The target is a minor capsid protein, or possibly one domain of it, with this sequence: MTAINLAGGPQEFAEFKFGKRHRKLYFNDELNMKLADTRLSVGKHLHALDDQKKMTELDDKPVKEQRQFLNKLYKDLRGELSIFFDDQFGEGAGDDLYRLTNKSTERMAAAFFMVVKEYDELREQRDSYIDTYYKSRKATKKK

The site is almost entirely helical. Target residues L46, L49, A109, A110 and F113 form a nonpolar patch, while K117, E118, D120, E121 and E124 form a charged, mostly acidic stretch.

The binder is an antibody Fv with this starting sequence: VH: EVTLKESGPALVKPTQTLTLTCTFSGFSKDDYFPELGWIRQPPGKALEWLANILSFLIKFYNPSLKNRLTISKDTSKNQVVLTMTNMDPVDTATYYCARVKTNTVLVWGQGTMVTVSS VL: DIQMTQSPSSLSASVGDRVTITCLASEDISNRLAWYQQKPGKAPKLLIYAASTLQSGVPSRFSGSGSGTDYTLTISSLQPEDFATYYCQQRLTNSLTFGGGTKVEIK

Folding the sequences together gives this model.
């Protein structure tokens, strides 16, 4: 009887950099939870901008009120992104990324989704590896 | 099940602006901002990616066509809209709406043929 | 801007043949490579993602291999329904680039 390696399979991590910051992020339970929380929080802010009905209703308000709404939305979104980047890349990482992108909250959000994209890719490969592993063991068992 | 349906004009004159609409449905409530995009294919030729959108703030464009393209999303209407300026006969193609997941096109619309001629 | 060179542009084969199609990227794309099948008048269909991972519902006679800049799609035993045009596609970062396509025809 051959022992099954319970720790087998690919090590799940991705490597990221911006400015002087360079990190290998291991996609373990802790990072998975932080990605999920940030993804939900950032997603809520982005959905507000994608709701054309709400944006049309905003257009009917005074210019001062429109500016206040957009400023708060961008500030809140930048805050959520900075919490994630500071936690994963070190204190001040969010501010550095904002500055390096020429003060673009849009480009900070795009950077976050590059991390999400790498996480999702590794998850899909892990699921496929598990499926292939079980099919291979079925074929081996016949012998 | 994700569905994508393209709509827009079948014929456009040179120099005009093309506007295409993709109506989408069937996304899970857990898929907060699905990535959608546009890909075209001239008759008998290769596929060419045009643009993707996750949200108002997060869009990606083919660098060679960036000056001619604008992509937008309206989640209240379940629509993605592509605008392409200064159309030319070489832009004659089938235009596909696409559901992009991570690094691939997982779902394709049926496509809409756009002919650019005088 | 990453270029994808696909070869051959066309090939003729018989049912039961082993068919290989290659895709060469102008730079290392780290297995961010997909393969699509397209039949005339139809939209493309995803076959393989992440260079070697078979999409759900795709027959096991399809396989992908390669790394770095060089990638290969293999059909181990060609079936009548496999006569189609095949495309590779990369997305290393945010842009998608397709190969020129390979038309697989009946010999």
């Amino acid at each position: 009887m051959t022992a099954i390696n319970l720790a087998g399979g690919p090590q799940e991590f991705a490597e990221f950099k911006f400015g002087k910051r360079h990190r290998k992020l291991y996609f373990n339970d802790e990072l998975n939870m932080k990605l999920a929380d940030t993804r939900l929080s950032v997603g809520k802010h982005l959905h507000a901008l994608d709701d054309q009905k709400k944006m049309t209703e905003l257009d009917d308000k005074p210019v001062k009120e429109q500016r206040q709404f957009l400023n708060k939305l961008y500030k809140d979104l930048r805050g959520e992104l900075s919490i994630f980047f500071d936690d994963q890349f070190g204190e001040g990482a969010g501010d550095d990324l904002y500055r390096l992108t020429n003060k673009s909250t849009e480009r900070m959000a795009a950077a976050f989704f590059m991390v999400v994209k790498e996480y999702d890719e590794l998850r899909e490969q892990r699921d496929s590896y598990i499926d292939t592993y079980y099919k291979s063991r079925k074929a081996t068992k016949k012998k | 099940e994700v569905t994508l349906k393209e709509s827009g004009p079948a014929l456009v004159k040179p120099t005009q602006t093309l506007t295409l609409t993709c109506t989408f449905s069937g996304f899970s409530k857990d898929d907060y901002f699905p990535e959608l995009g546009w890909i075209r294919q001239p008759p008998g030729k290769a596929l060419e990616w045009l643009a993707n959108i996750l949200s108002f703030l997060i869009k990606f464009y083919n660098p060679s066509l960036k000056n001619r393209l604008t992509i937008s999303k309206d989640t209240s209407k379940n629509q993605v809209v592509l605008t392409m300026t200064n159309m030319d006969p070489v832009d004659t193609a089938t235009y596909y709406c696409a559901r992009v997941k991570t690094n691939t096109v997982l779902v394709w619309g049926q496509g809409t043929m756009v002919t650019v001629s005088s | 801007d990453i270029q994808m060179t696909q070869s051959p542009s066309s090939l003729s084969a018989s049912v039961g043949d082993r068919v290989t199609i290659t895709c060469l990227a102008s730079e290392d794309i780290s297995n961010r490579l997909a393969w699509y099948q397209q039949k005339p008048g139809k939209a493309p269909k995803l076959l393989i993602y992440a260079a070697s991972t078979l999409q759900s519902g795709v027959p096991s006679r399809f396989s992908g291999s390669g790394s770095g800049t060089d990638y290969t799609l293999t059909i181990s035993s060609l079936q009548p329904e496999d006569f189609a045009t095949y495309y590779c596609q990369q997305r290393l970062t945010n842009s998608l680039t397709f190969g020129g396509g390979t038309k697989v025809e009946i010999k």

Binder residues carry H: or L: for the heavy or light chain, and unprefixed residues belong to the target. Numbering runs sequentially along each chain. All structures and binding effects here are model predictions, so experiments might show something different. Each mutant is built on and compared with the baseline, the best design so far.

## Mutant 1

Combining H:Y32F, H:V100I and H:T102R is predicted to be harmful. In the baseline, H:Y32 rests on L40 and makes a backbone hydrogen bond to H47, H:T102 touches D120 and hydrogen-bonds to E124, and H:V100 has no consistent contact. Arginine may be too long for the threonine's place, but the mutant cannot be positioned reliably, so the cause is uncertain.

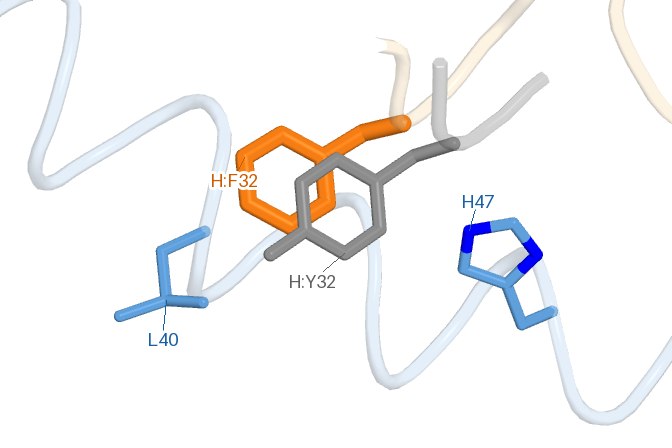
H:Y32F is shown near L40 and H47, with the old side chain gray, the new one orange and target residues blue. The close-ups each come from a single predicted structure, whose polar contacts are dashed; the text follows the consensus of the predictions, so the two can differ.

## Mutant 2

H:S55D with L:T93W is also predicted to be harmful. Originally, H:S55 lies against L46 and the backbone of L:T93 hydrogen-bonds to K117. The new contacts are uncertain, although a charge beside leucine or a bulky indole replacing threonine could each be costly.

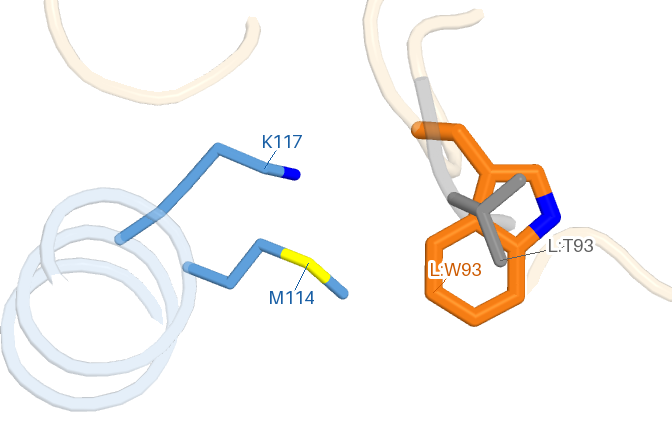
L:T93W is shown with target residues M114 and K117.

## Mutant 3

For H:I58F with H:T102K, the predicted effect is very harmful. H:I58 fits against A109, A110 and F113, where a rigid ring may lack room. Lysine also removes the hydroxyl that H:T102 offers E124. No dependable model of the complex separates these explanations.

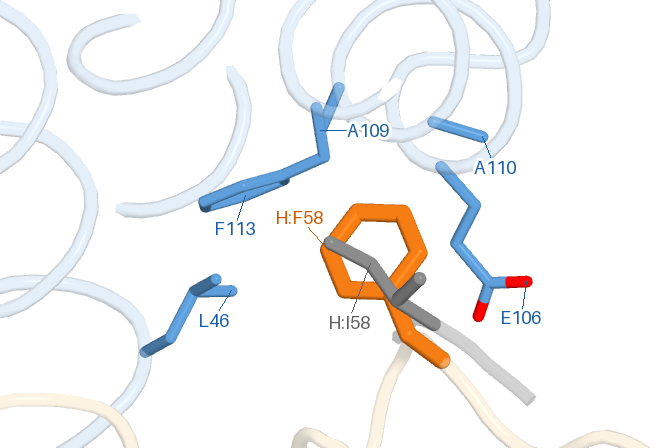
H:I58F is shown among L46, E106, A109, A110 and F113.

## Mutant 4

Together, H:Y32N, L:R32G and L:A50Y are predicted to be very harmful. They remove the ring lying on L40 and the arginine that forms a salt bridge with E118, and they enlarge an alanine that only grazes E121 and Q125. Lost contacts and crowding are both plausible, but the mutant's placement is unresolved.

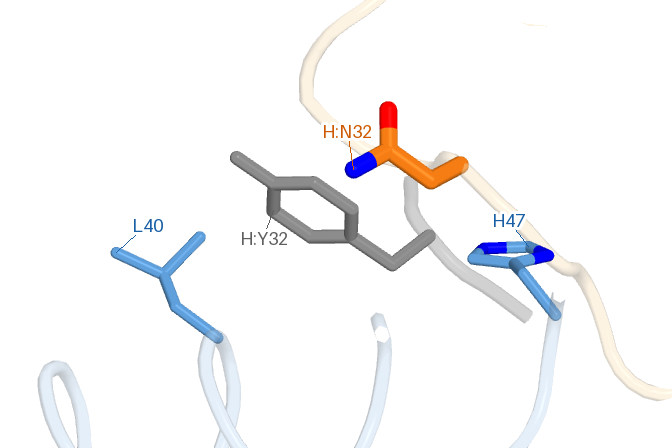
H:Y32N is shown near L40 and H47, with the mutant superimposed on the baseline pose.

## Mutant 5

The pair H:Y32M and H:S55R is predicted to be harmful. The original residues contact L40 and L46, respectively, and their replacements cannot be placed with confidence. Like the earlier aspartate, arginine may bring unwelcome charge and bulk next to L46.

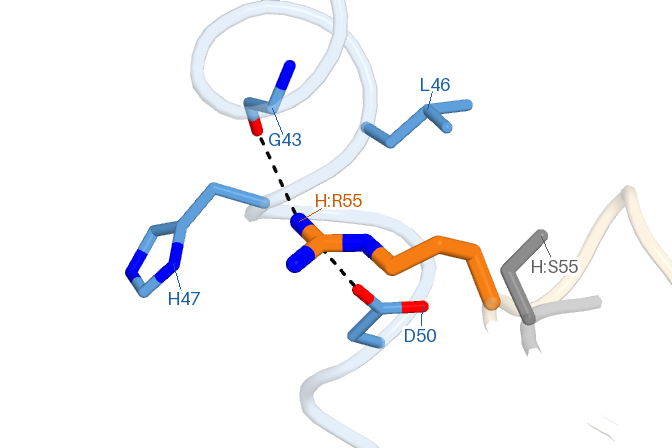
H:S55R is shown with G43, L46, H47 and D50.

## Mutant 6

Introducing H:F33Q, H:I58F and L:R32N is predicted to be very harmful. In the baseline, H:F33 and H:I58 both meet F113, and L:R32 pairs with E118. The mutations probably disturb nonpolar packing and charge pairing at once, though there is no reliable structure to confirm this.

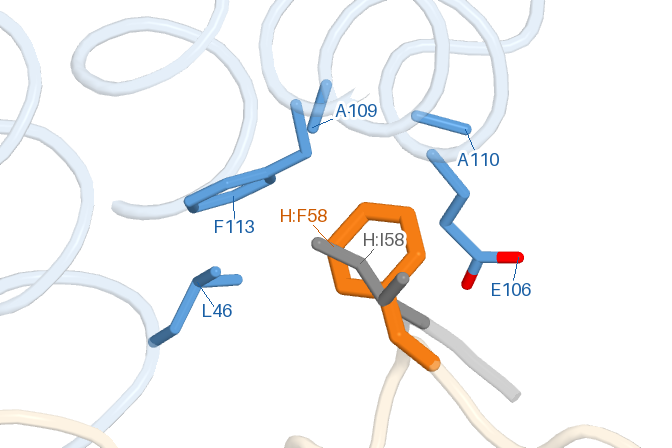
H:I58F is shown beside L46, E106, A109, A110 and F113.

## Mutant 7

L:T53L and L:R91W have a harmful predicted effect. Beforehand, L:T53 rests against S128 and L:R91 only brushes K117. Larger nonpolar groups may suit this polar region poorly, but the sparse old contacts and uncertain new ones explain little.

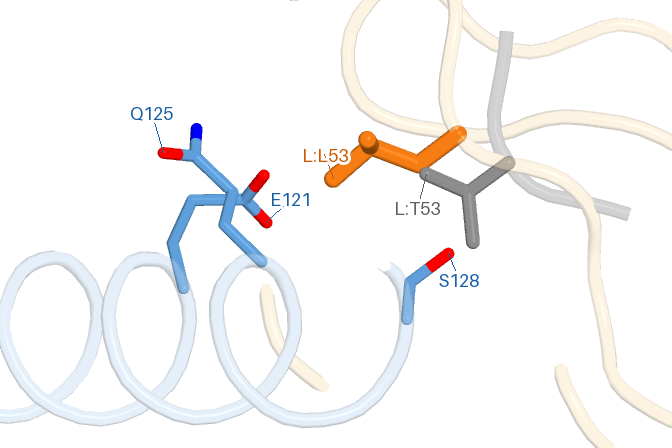
L:T53L is shown with E121, Q125 and S128.

## Mutant 8

The combination of H:L54Q, L:R32L and L:R91P is predicted to be very harmful. Glutamine replaces a leucine that lies on F113, the salt bridge to E118 is forfeited, and proline may distort CDR-L3. The new arrangement is unclear. All three mutants lacking L:R32 fare very badly, which suggests that its charge matters, although each has other mutations.

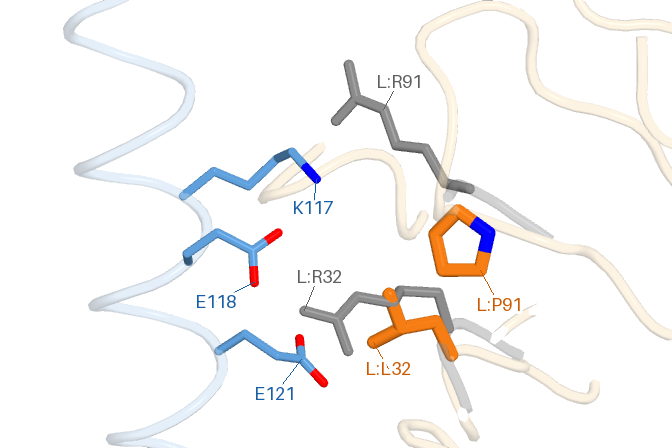
L:R32L and L:R91P are shown near K117, E118 and E121, with the mutant overlaid on the baseline pose.

## Mutant 9

H:L54M, H:K101Q and L:Y49R are predicted to be harmless, with essentially no net change. Methionine keeps the contact with F113, and glutamine hydrogen-bonds to E124, which the lysine scarcely reaches. L:R49 trades the tyrosine's packing on E124 for salt bridges with E121 and E124. However, H:T75 loses its hold on D50, perhaps offsetting these gains. The starting design remains the baseline.

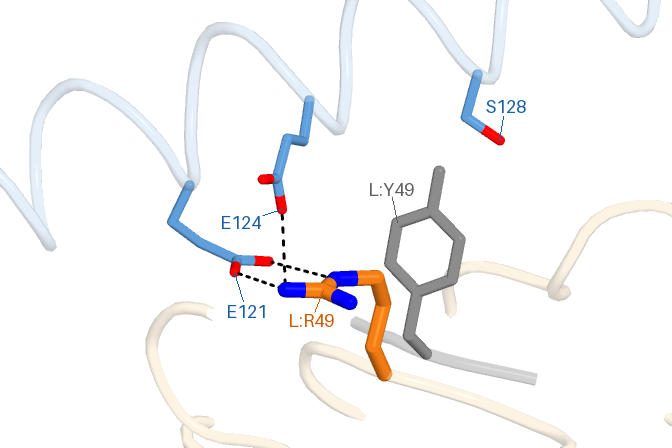
L:Y49R is shown with E121, E124 and S128.

## Mutant 10

H:Y32M with H:F33W is predicted to be helpful, and this mutant becomes the baseline. Methionine keeps L40 and adds G43 and K44, though the backbone bond to H47 disappears. Tryptophan leans on L46, whereas the phenylalanine meets G43 and F113. Elsewhere, H:K101 gains a salt bridge to E124 and L:T93 reaches M114.

Neither mutation can be credited alone. Still, the tolerance of H:M32 here points toward H:S55R as the trouble in mutant 5.

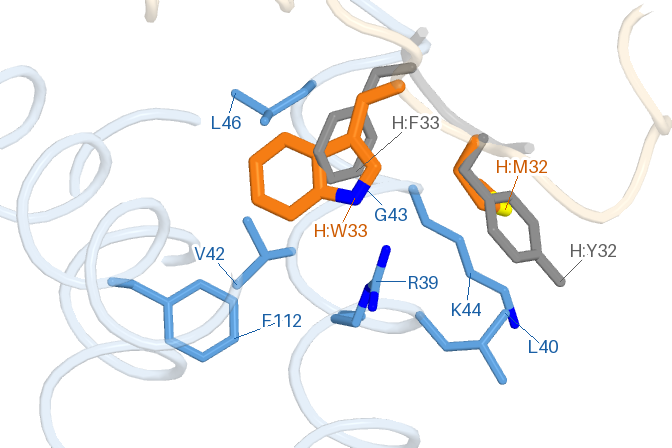
H:F33W and H:Y32M are shown with R39, L40, V42, G43, K44, L46 and F112.

## Mutant 11

Making H:M32Y, H:W33F and H:L54V is predicted to be helpful, giving a new baseline. H:Y32 retains the L40 contact, and valine meets F113 as leucine does. H:F33 now spreads over R39, V42, L46, F112, F113 and V116, a much broader surface than the tryptophan covers.

Two of these mutations restore starting residues, so H:L54V alone accounts for the advantage over the start. The shorter valine may leave room for H:F33 to settle into the nonpolar patch, which the longer leucine and methionine would not.

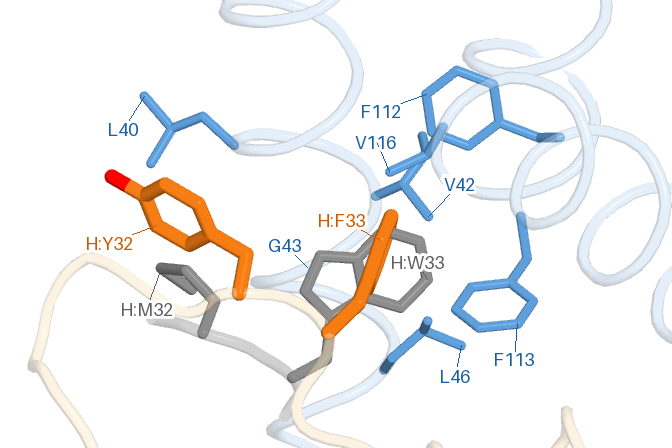
H:W33F and H:M32Y are shown with L40, V42, G43, L46, F112, F113 and V116.

## Mutant 12

In CDR-H2, H:S55G, H:F56M and H:L57Y are predicted to be very harmful. The baseline loop sets H:S55 on L46, H:F56 on L49, and H:L57 among L46, L49, Y74 and E106. Glycine may loosen the loop, methionine gives up a flat packing face, and tyrosine may overfill the leucine's space. These ideas are tentative because the mutant has no trustworthy bound structure.

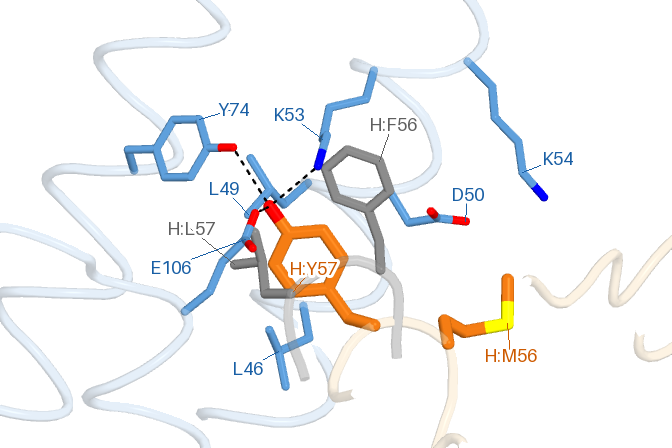
H:L57Y and H:F56M are shown with L46, L49, D50, K53, K54, Y74 and E106.

## Mutant 13

For H:K101R with L:T53S, the predicted effect is harmless but brings no gain, so the baseline stays. Arginine preserves the lysine's salt bridge to E124 and adds some packing. Serine skims Q125 much as threonine skims S128. The similar chemistry fits the similar result.

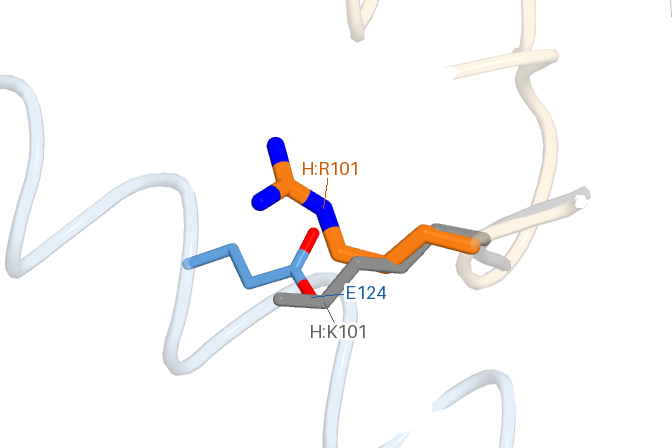
H:K101R is shown beside E124.

## Mutant 14

H:K101Y and L:S95D are predicted to be helpful, and both enter the baseline. Tyrosine replaces the salt bridge to E124 with a hydrogen bond and packing. Nearby, H:T102 loses its bond to E124, but it and H:N103 settle against E121, and H:N103 gains a hydrogen bond to E118.

A better seated CDR-H3 is a reasonable explanation. Neither L:S95 nor L:D95 contacts the target consistently, although an indirect contribution remains possible.

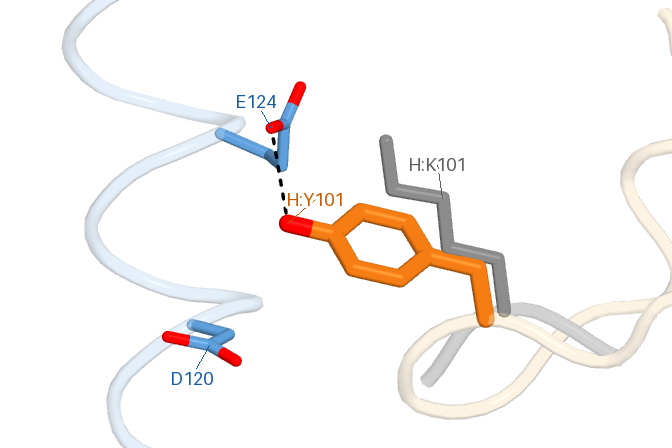
H:K101Y is shown with D120 and E124.

## Mutant 15

Adding H:F33Y and L:T53L is predicted to be harmful, and neither is kept. Tyrosine hydrogen-bonds to D50 and the backbone of G43 and H47. It stays on L46 but leaves R39, V42, F112 and F113, suggesting that satisfying its hydroxyl draws the ring away from its packing site.

Meanwhile, L:L53 presses on Q125, which threonine only grazes, and H:N103 loses its bonds to E118 and E121. L:T53L also occurs in mutant 7, so it may share the blame.

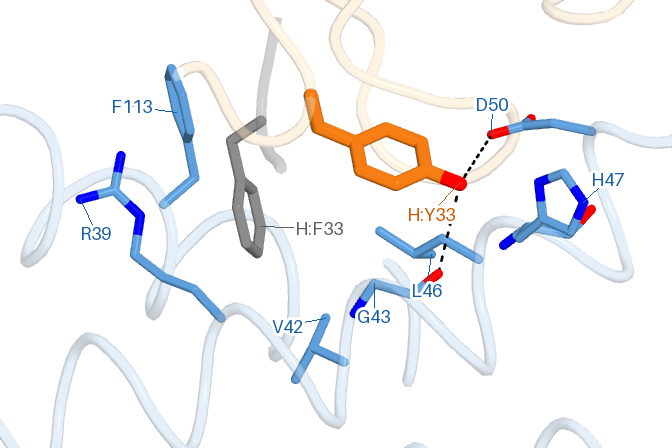
H:F33Y is shown with R39, V42, G43, L46, H47, D50 and F113.

## What the target favors

The best design is mutant 14, which is predicted to bind far better than the start and differs from it by H:L54V, H:K101Y and L:S95D.

Its sequence is: VH: EVTLKESGPALVKPTQTLTLTCTFSGFSKDDYFPELGWIRQPPGKALEWLANIVSFLIKFYNPSLKNRLTISKDTSKNQVVLTMTNMDPVDTATYYCARVYTNTVLVWGQGTMVTVSS VL: DIQMTQSPSSLSASVGDRVTITCLASEDISNRLAWYQQKPGKAPKLLIYAASTLQSGVPSRFSGSGSGTDYTLTISSLQPEDFATYYCQQRLTNDLTFGGGTKVEIK

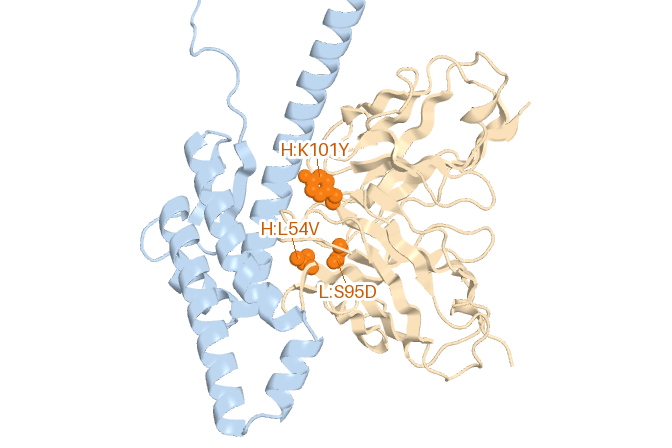
The final complex is shown with the target pale blue, the binder pale orange and the side chains that differ from the start as orange spheres.

On the patch around L46 and F113, the predictions favor closely fitted nonpolar side chains: phenylalanine at H:33 and H:56, leucine at H:57 and isoleucine at H:58, with a small, neutral residue at H:55. A compact valine at H:54 is the only preference isolated by a single difference. H:32 accepts tyrosine or methionine against L40.

Along the acidic stretch, they favor arginine at L:32 to pair with E118, tyrosine at H:101 against E124, and short polar residues at H:102 and H:103. Extra salt bridges do not necessarily improve predicted binding.

The changes to avoid, all inferred from combined mutations, are charge at H:55, aromatic rings at H:57 or H:58, polar groups at H:33, long basic residues at H:102, leucine at L:53 and loss of L:R32.